A binder for this site on a SnoaL-like domain-containing protein from Actinomycetes faces a mixed chemical problem. The target's helices and strands offer hydrophobic side chains, while the loops around them are rich in proline, glycine and small polar residues, with a few charges among them. Covering such a surface means shielding its oily parts from water without leaving its polar groups short of hydrogen-bond partners.

The target sequence is: MQLWELVARERIRDTLALYNWSGDAGRLEDLTQSFCPDGILEIRGTATATGRAAIAEFLGGVTPAPPAVTAQPQVKRIVRHTLTNVRFTELTPQRAQVSSYFTVFTEVGLDHYGRYRDVFAPVDEAWLIAHRFVSTDWAAPNSTMAPPSSVS

The starting design, a 65-residue minibinder with three helices, is: MSGMSPDELRRFLEDQPRASRIADPERRRRAYARLEEIARRAGPEGERIYATFRIRNFYANLQRR

Predicted structure:
Amino acid sequence: MQLWELVARERIRDTLALYNWSGDAGRLEDLTQSFCPDGILEIRGTATATGRAAIAEFLGGVTPAPPAVTAQPQVKRIVRHTLTNVRFTELTPQRAQVSSYFTVFTEVGLDHYGRYRDVFAPVDEAWLIAHRFVSTDWAAPNSTMAPPSSVS
Amino acid sequence: MSGMSPDELRRFLEDQPRASRIADPERRRRAYARLEEIARRAGPEGERIYATFRIRNFYANLQRR
């Protein structure tokens, strides 16, 4: 492994963390900075969004929040995405392919889990997501976020 | 009483943020199960609309930090 490869791997790991720290904090504009400007978020069976503005719109909407959003529930909402099994299946000076498992915990405990299949590209001194494909493999019946994958 | 059109389902779900505010996890699960069934009856596009609704509804209720 050459030095540039080690640096690229560490930059990619930091971008992976930025996505989930930002999303878990509800900072969707910060989340979109983990993508290339023309980056693609593709969620299996749901939608594909191209570009940072479209990604933010898809995840949070672009209209003012409904009044119900400003009325805080009594239950404190908590989310933690944890990434494991981060595997670099390709790494060149121009792109990387990276697969990972995500496991999501919320106030209900184990909420859902699945996989990211990512393409990264270098942008200045960072490596950013050019394409993220999200596959949810399982969701709890009481999941706060994902519909159950209730097919047996 | 067949499934809603995609546009009818979108409008219907816009009035459903109360399910996300149910504190009891089991009651919340049952509320979402009803919404999911309605969306499933609207066909594959209805299921996509519902999946988007769940994601957006989650972030709308997540406390920004």

Every structure and every effect on binding described here comes from computational prediction, and none is measured. Each step makes one or two replacements in the parent sequence, meaning the best design so far. Replacements always belong to the binder, and target residues are identified as such.

The first step, Glu14Arg, leaves predicted binding essentially unchanged. Neither side chain keeps a steady hold on the target from this position in helix 1, which may be why reversing the charge matters so little. The starting design remains the parent sequence.

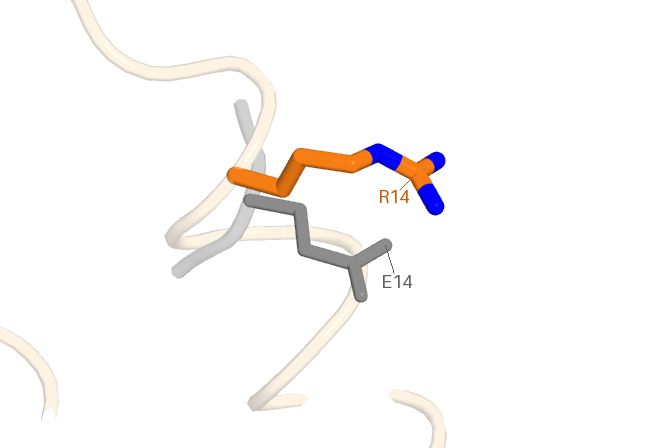
Glu14Arg is shown with the old side chain gray and the new one orange; target residues, blue in the close-ups, are too distant to appear here. Each close-up shows one of several predicted models, with close polar atoms joined by dashes; the text goes by what most predictions agree on, which may be fewer bonds.

With Arg54Trp, predicted binding is weaker. The arginine, in helix 3, donates a hydrogen bond to the backbone of target Ser143 and lies along target Met145 and Pro147. The tryptophan variant cannot be placed with confidence. A rigid ring probably cannot reproduce that combination of flexible stem and polar tip, and arginine stays.

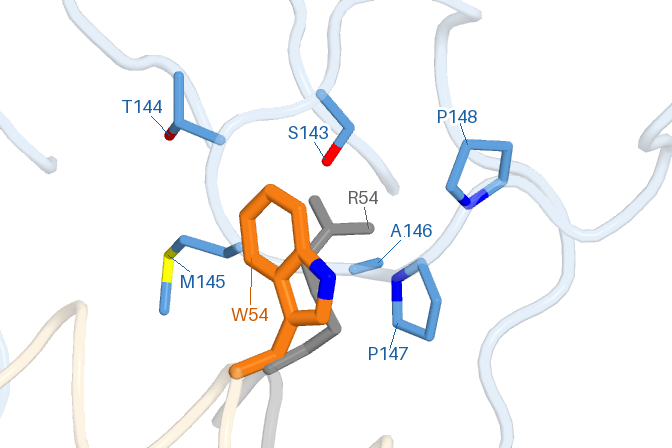
Arg54Trp is shown beside the target stretch from Ser143 to Pro148.

Arg65Asn improves predicted binding. At the binder's C-terminus, arginine only grazes target Asp24 and Arg77, whereas asparagine settles against target Lys76 and Arg77 and hydrogen-bonds to the latter's backbone. A short, neutral amide plausibly approaches these positive residues more easily than another cation does. This variant becomes the parent sequence.

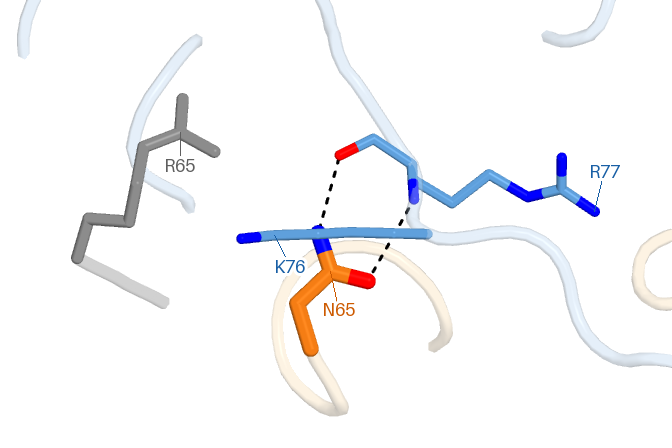
Arg65Asn is shown near target Lys76 and Arg77, with the old binder overlaid on the new pose.

The pair Phe58Asn/Gln63Phe, both in helix 3, gives a poorer predicted binder. Binder Phe58 rests on target Val79, Thr144 and Met145; asparagine keeps only Met145 of these and adds a hydrogen bond to the backbone of target Ala146. Position 63 trades a hydrogen bond to the backbone of target Gly26 for contacts that include target Leu28, Leu31 and Leu59. The whole binder shifts, and the new hydrophobic contacts apparently fail to repay the losses. Neither replacement is kept.

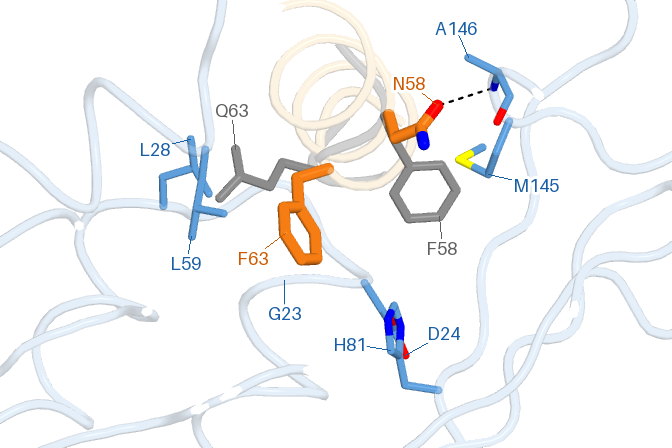
Phe58Asn/Gln63Phe is shown with target residues including Leu28, Leu59, Met145 and Ala146, the old binder overlaid on the new pose.

Predicted affinity decreases sharply with Thr52Phe. The threonine in helix 3 sits against target Phe58, and no reliable arrangement emerges once it is replaced. Pairing two aromatic rings can be favorable, but there may be no room here for the second, so the parent sequence stands.

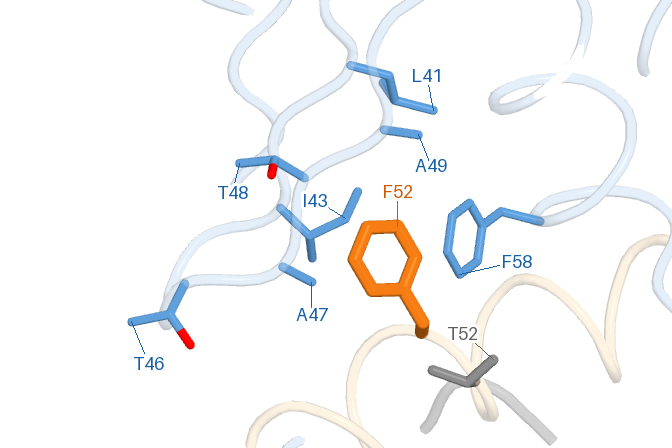
Thr52Phe is shown among target residues including Leu41, Ile43, Thr46 and Phe58.

Glu14Arg/Glu36Gln is predicted to bind better. Position 14 still has no lasting contact. Position 36, in helix 2, goes from brushing target Pro148 to brushing both Pro147 and Pro148, and binder Arg48 gains contact with target Thr46. Since Glu14Arg alone was neutral earlier, the loss of charge at 36 is the likelier cause, though such faint contacts explain little. Both replacements are carried forward.

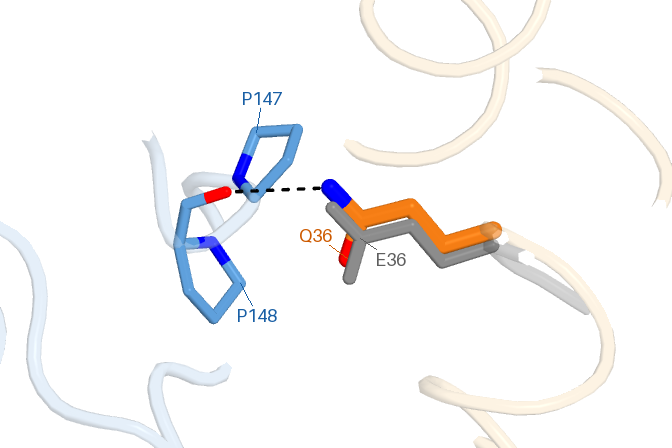
Glu36Gln is shown next to target Pro147 and Pro148.

Asn65Arg, which restores the original terminal residue, reduces predicted binding. The close fit against target Lys76 and Arg77 and the backbone hydrogen bond give way to a glancing touch on Arg77. The comparison thus favors asparagine in both directions, and it is retained.

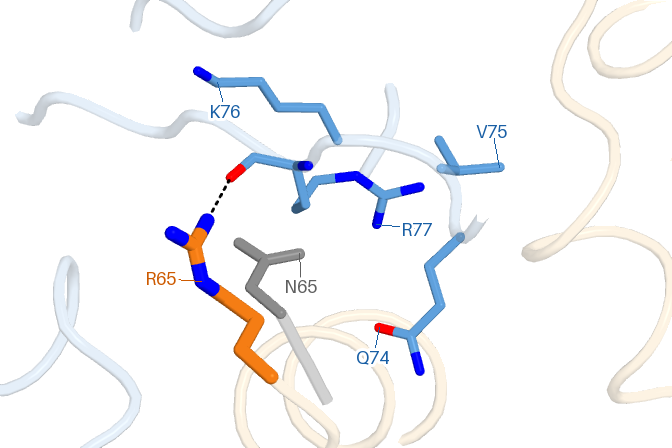
Asn65Arg is shown with target Gln74, Val75, Lys76 and Arg77.

Ser20Gln/Tyr32Ser makes predicted binding much weaker. Ser20, in helix 1, forms a backbone hydrogen bond with target Arg77, while glutamine bonds to target Gln72 and Ser149 instead. In helix 2, position 32 exchanges a faint contact with target Ser143 for one with Pro147. The binder moves, separating its Tyr50 from target Pro147 and its Ala51 from target Thr46. Either replacement could drive this rearrangement, and both are discarded.

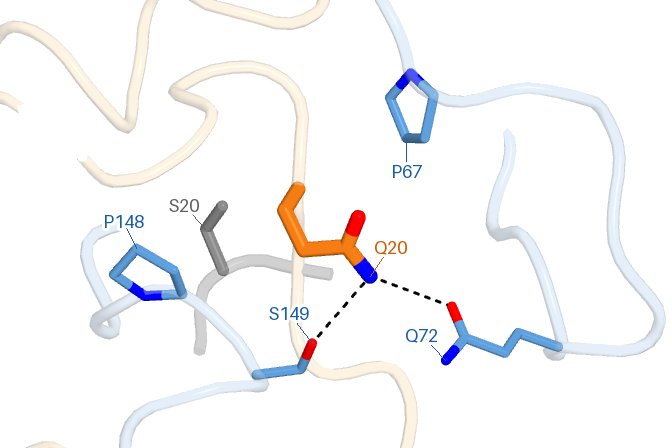
Ser20Gln is shown with target Pro67, Gln72, Pro148 and Ser149, the old binder overlaid on the new pose.

Phe58Leu/Tyr59Phe is a far poorer predicted binder. In the parent sequence, these neighboring rings in helix 3 cover a largely hydrophobic patch: Phe58 meets target Val79, Thr144 and Met145, and Tyr59 meets target Gly23, Leu28, Leu59 and Met145. The variant has no dependable pose and is dropped. Both new residues are hydrophobic, which suggests that shape or the tyrosine hydroxyl also matters.

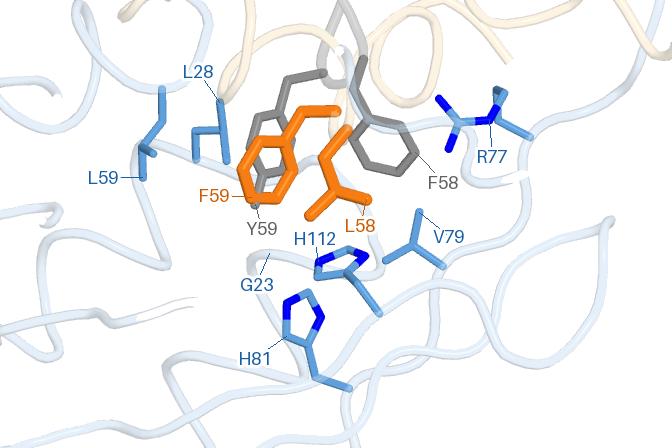
Phe58Leu/Tyr59Phe is shown among target residues including Gly23, Leu28, Leu59, Arg77 and Val79.

Tyr59Glu also reduces predicted binding greatly, leaving the binder's placement uncertain. A carboxylate facing target Leu28, Leu59 and Met145 would have to shed water without gaining a charged partner, and would cover less surface than the ring. That probably accounts for the loss, and tyrosine remains.

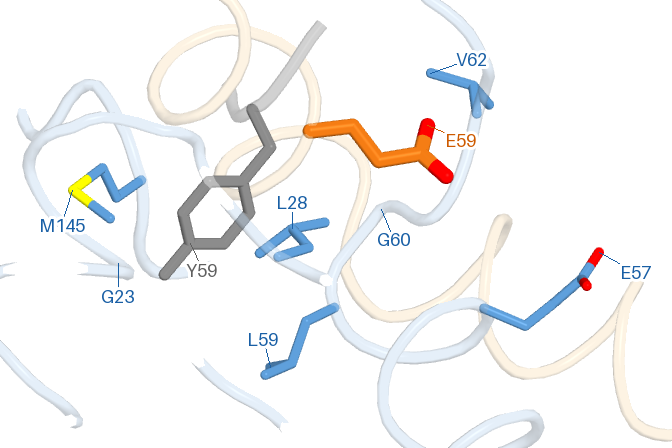
Tyr59Glu is shown with target residues including Gly23, Leu28, Leu59 and Met145.

With Arg21Glu/Phe58Tyr, predicted affinity decreases steeply. Position 21, in helix 1, loses its marginal contacts with target Ala68, Val75 and Arg77, while tyrosine at 58 keeps the same partners as phenylalanine. The contacts do not explain so large a change. Burying the added hydroxyl could be costly, but the charge reversal cannot be ruled out, and neither is adopted.

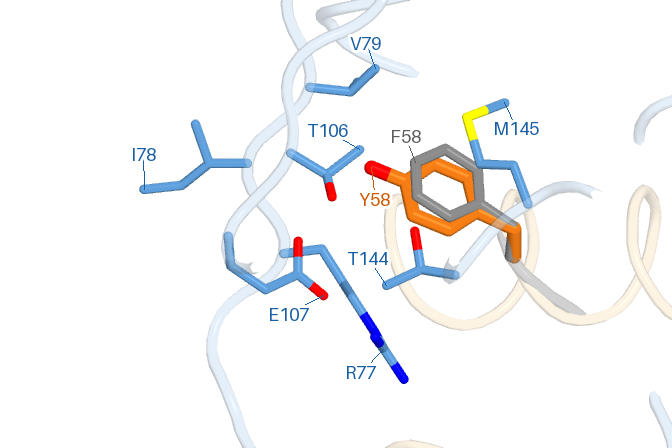
Phe58Tyr is shown with target residues including Arg77, Val79, Thr144 and Met145.

Arg21Gln/Leu62Glu is predicted to bind far worse. Arg21 has little contact to lose, but Leu62, in helix 3, nestles against target Asp24, Gly26, Arg77 and Val79. The variant yields no trustworthy pose. Glutamate may be ill suited to a spot between a valine and an aspartate, although this pair does not isolate its effect. The parent sequence stays as it is.

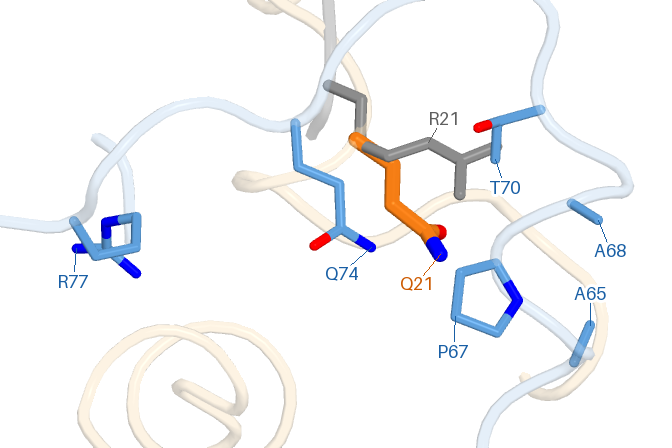
Arg21Gln is shown near target residues including Pro67, Ala68, Gln74 and Arg77.

Predicted binding is much weaker after Tyr50Leu. The tyrosine, in helix 3, lies against target Pro147, and with leucine the complex is no longer confidently modelled. Aromatic faces stack well on proline rings, an interaction that a branched aliphatic side chain probably cannot match here. Tyrosine is kept.

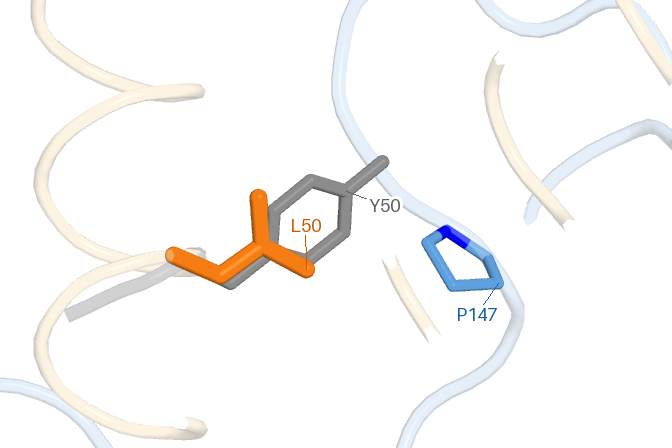
Tyr50Leu is shown beside target Pro147.

Ile55Val produces a much poorer predicted binder. Isoleucine reaches from helix 3 to target Phe58 and Leu59, whereas valine meets target Ile43 in a shifted pose. New hydrogen bonds form elsewhere, but the one between binder Ser20 and target Arg77 disappears. Valine is only one carbon smaller, so the fit here seems exacting, and isoleucine stays.

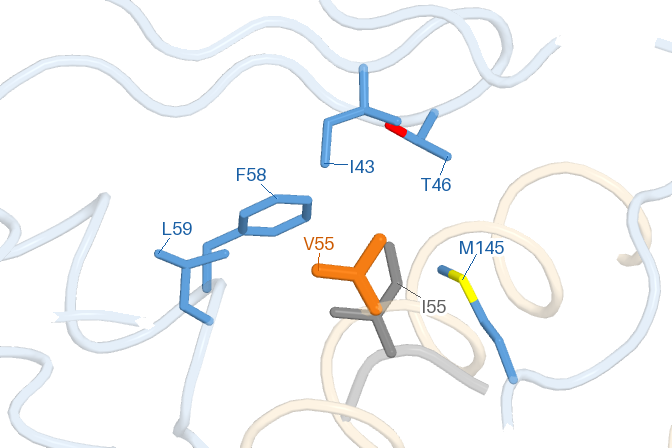
Ile55Val is shown with target Ile43, Thr46, Phe58, Leu59 and Met145.

Predicted affinity increases with Arg29Ala/Gln63Arg. In helix 2, alanine touches target Asn142 where arginine touched Pro141, and nearby binder Pro25 gains contact with target Val108. Position 63 stays against target Gly26 but gives up its hydrogen bond to that backbone. A smaller residue at 29 may let helix 2 sit closer, though credit cannot be divided between the two. Both enter the parent sequence.

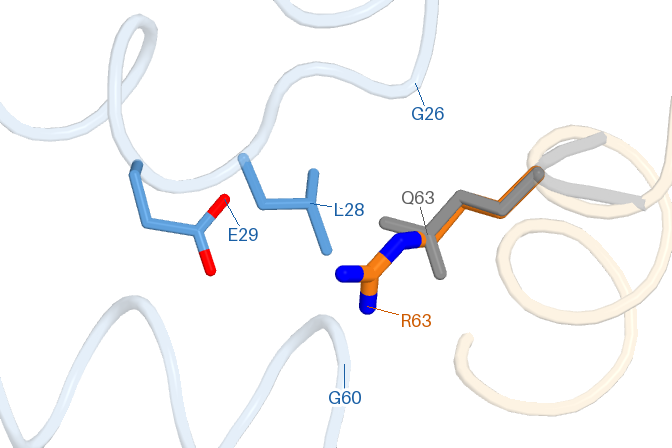
Gln63Arg is shown with target Gly26, Leu28, Glu29 and Gly60.

Pro17Ala makes predicted binding stronger. Proline has no persistent target contact, while alanine rests on target Pro64. Binder Phe53 also gains target Thr63, although binder Leu62 loses target Asp24. Proline lacks the amide hydrogen that helices use, so alanine may let helix 1 adopt a shape better matched to this target loop. The replacement is carried forward.

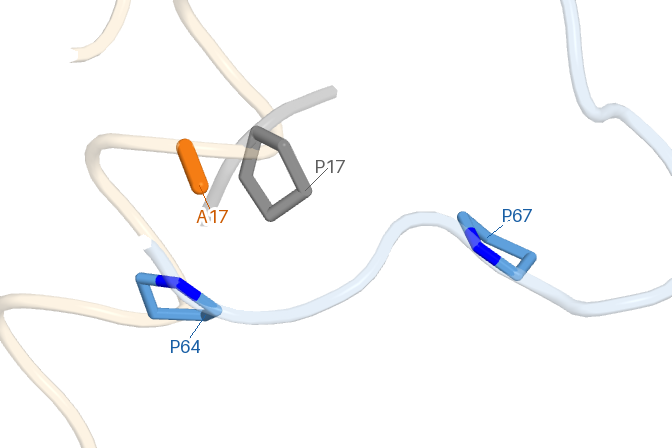
Pro17Ala is shown near target Pro64 and Pro67.

After Arg21Asn, predicted binding is about the same. Arginine now leans on target Pro66, which asparagine only skims. Elsewhere, gains such as a hydrogen bond from binder Arg56 to the backbone of target Glu57 may offset the loss of one from binder Gln36 to the backbone of target Pro148. Arginine appears dispensable here, but the parent sequence keeps it.

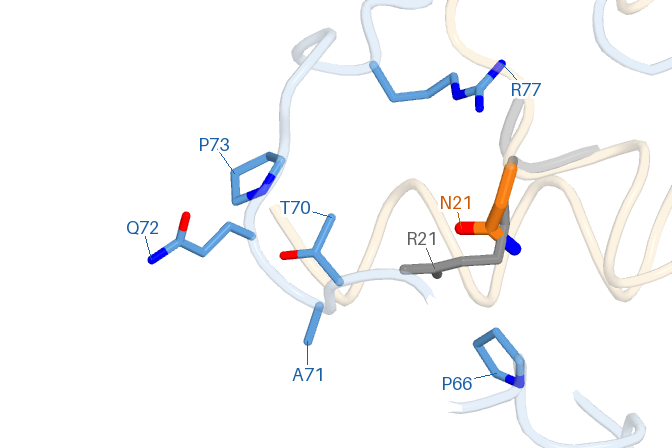
Arg21Asn is shown with target residues including Pro66, Gln72 and Arg77.

Tyr32Val/Asn61Trp greatly reduces predicted binding. Tyr32 lightly touches target Ser143 and Thr144, and Asn61, in helix 3, just reaches target Arg77. Both replacements make firmer contact, valine with target Asn142 and tryptophan with target Lys76 and Arg77. However, binder Ser20 loses its hydrogen bond to target Arg77, and binder Pro25 leaves target Val108. The local gains seem to disturb the wider fit, and the pair is dropped.

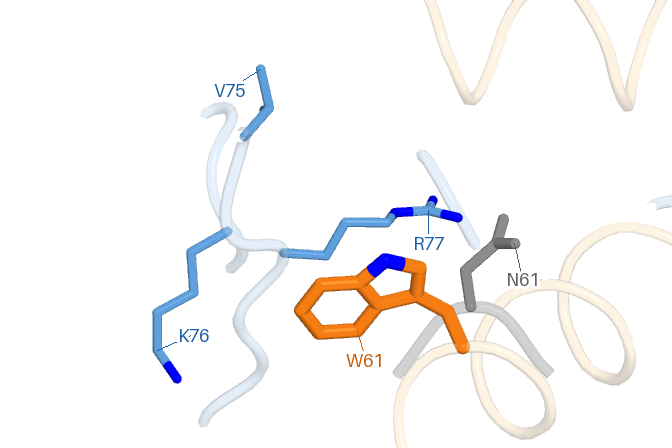
Asn61Trp is shown beside target Val75, Lys76 and Arg77.

Tyr32Thr is predicted to bind worse and is not kept. Slight contact with target Ser143 and Thr144 becomes slight contact with target Pro148, and binder Pro25 again parts from target Val108. Every variant with a smaller residue at 32 fares worse, so the ring may help position helix 2, although only this step tests the position alone.

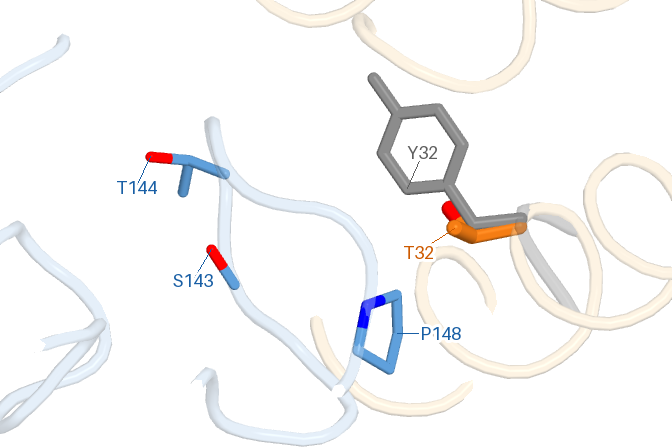
Tyr32Thr is shown with target Ser143, Thr144 and Pro148.

The best design overall is the one produced by the Pro17Ala step, carrying Glu14Arg/Pro17Ala/Arg29Ala/Glu36Gln/Gln63Arg/Arg65Asn. Its predicted binding is far stronger than that of the starting design, and its interface is modelled with confidence.

Its sequence is: MSGMSPDELRRFLRDQARASRIADPERRARAYARLQEIARRAGPEGERIYATFRIRNFYANLRRN

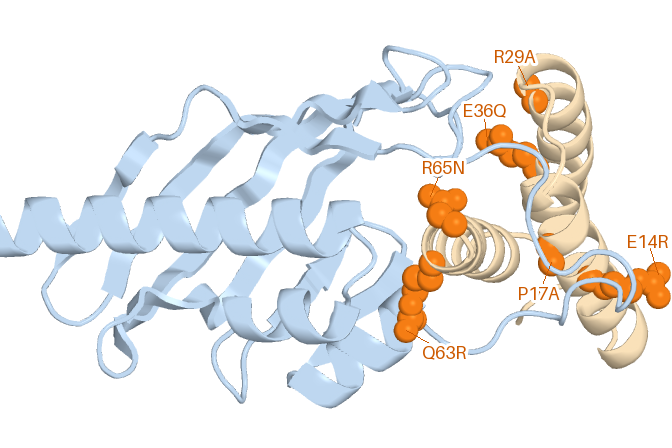
The final complex is shown with the target pale blue, the binder pale orange and the side chains that differ from the start as orange spheres.

The predictions favor a binder whose third helix carries the interface with closely fitted side chains. Single replacements support an aromatic Tyr50 on target Pro147, a compact Thr52 and a full-length Ile55 on target Phe58, Arg54 bonding to the target backbone around Ser143, and Tyr59 over target Leu28, Leu59 and Met145. Binder Phe58 and Leu62 extend this hydrophobic face toward target Val79, though the evidence for them comes only from paired replacements.

Around that core, the predictions favor alanine at 17, tyrosine at 32 and a neutral hydrogen-bonding asparagine at 65, with the backbone bond from binder Ser20 to target Arg77 preserved. Binder Gln36, Ala29 and Arg63 are favored as members of pairs. The changes to avoid are negative charge on the hydrophobic face, bulky rings at 52 or 54, smaller side chains at 32, 50 or 55, and a terminal arginine beside target Lys76 and Arg77.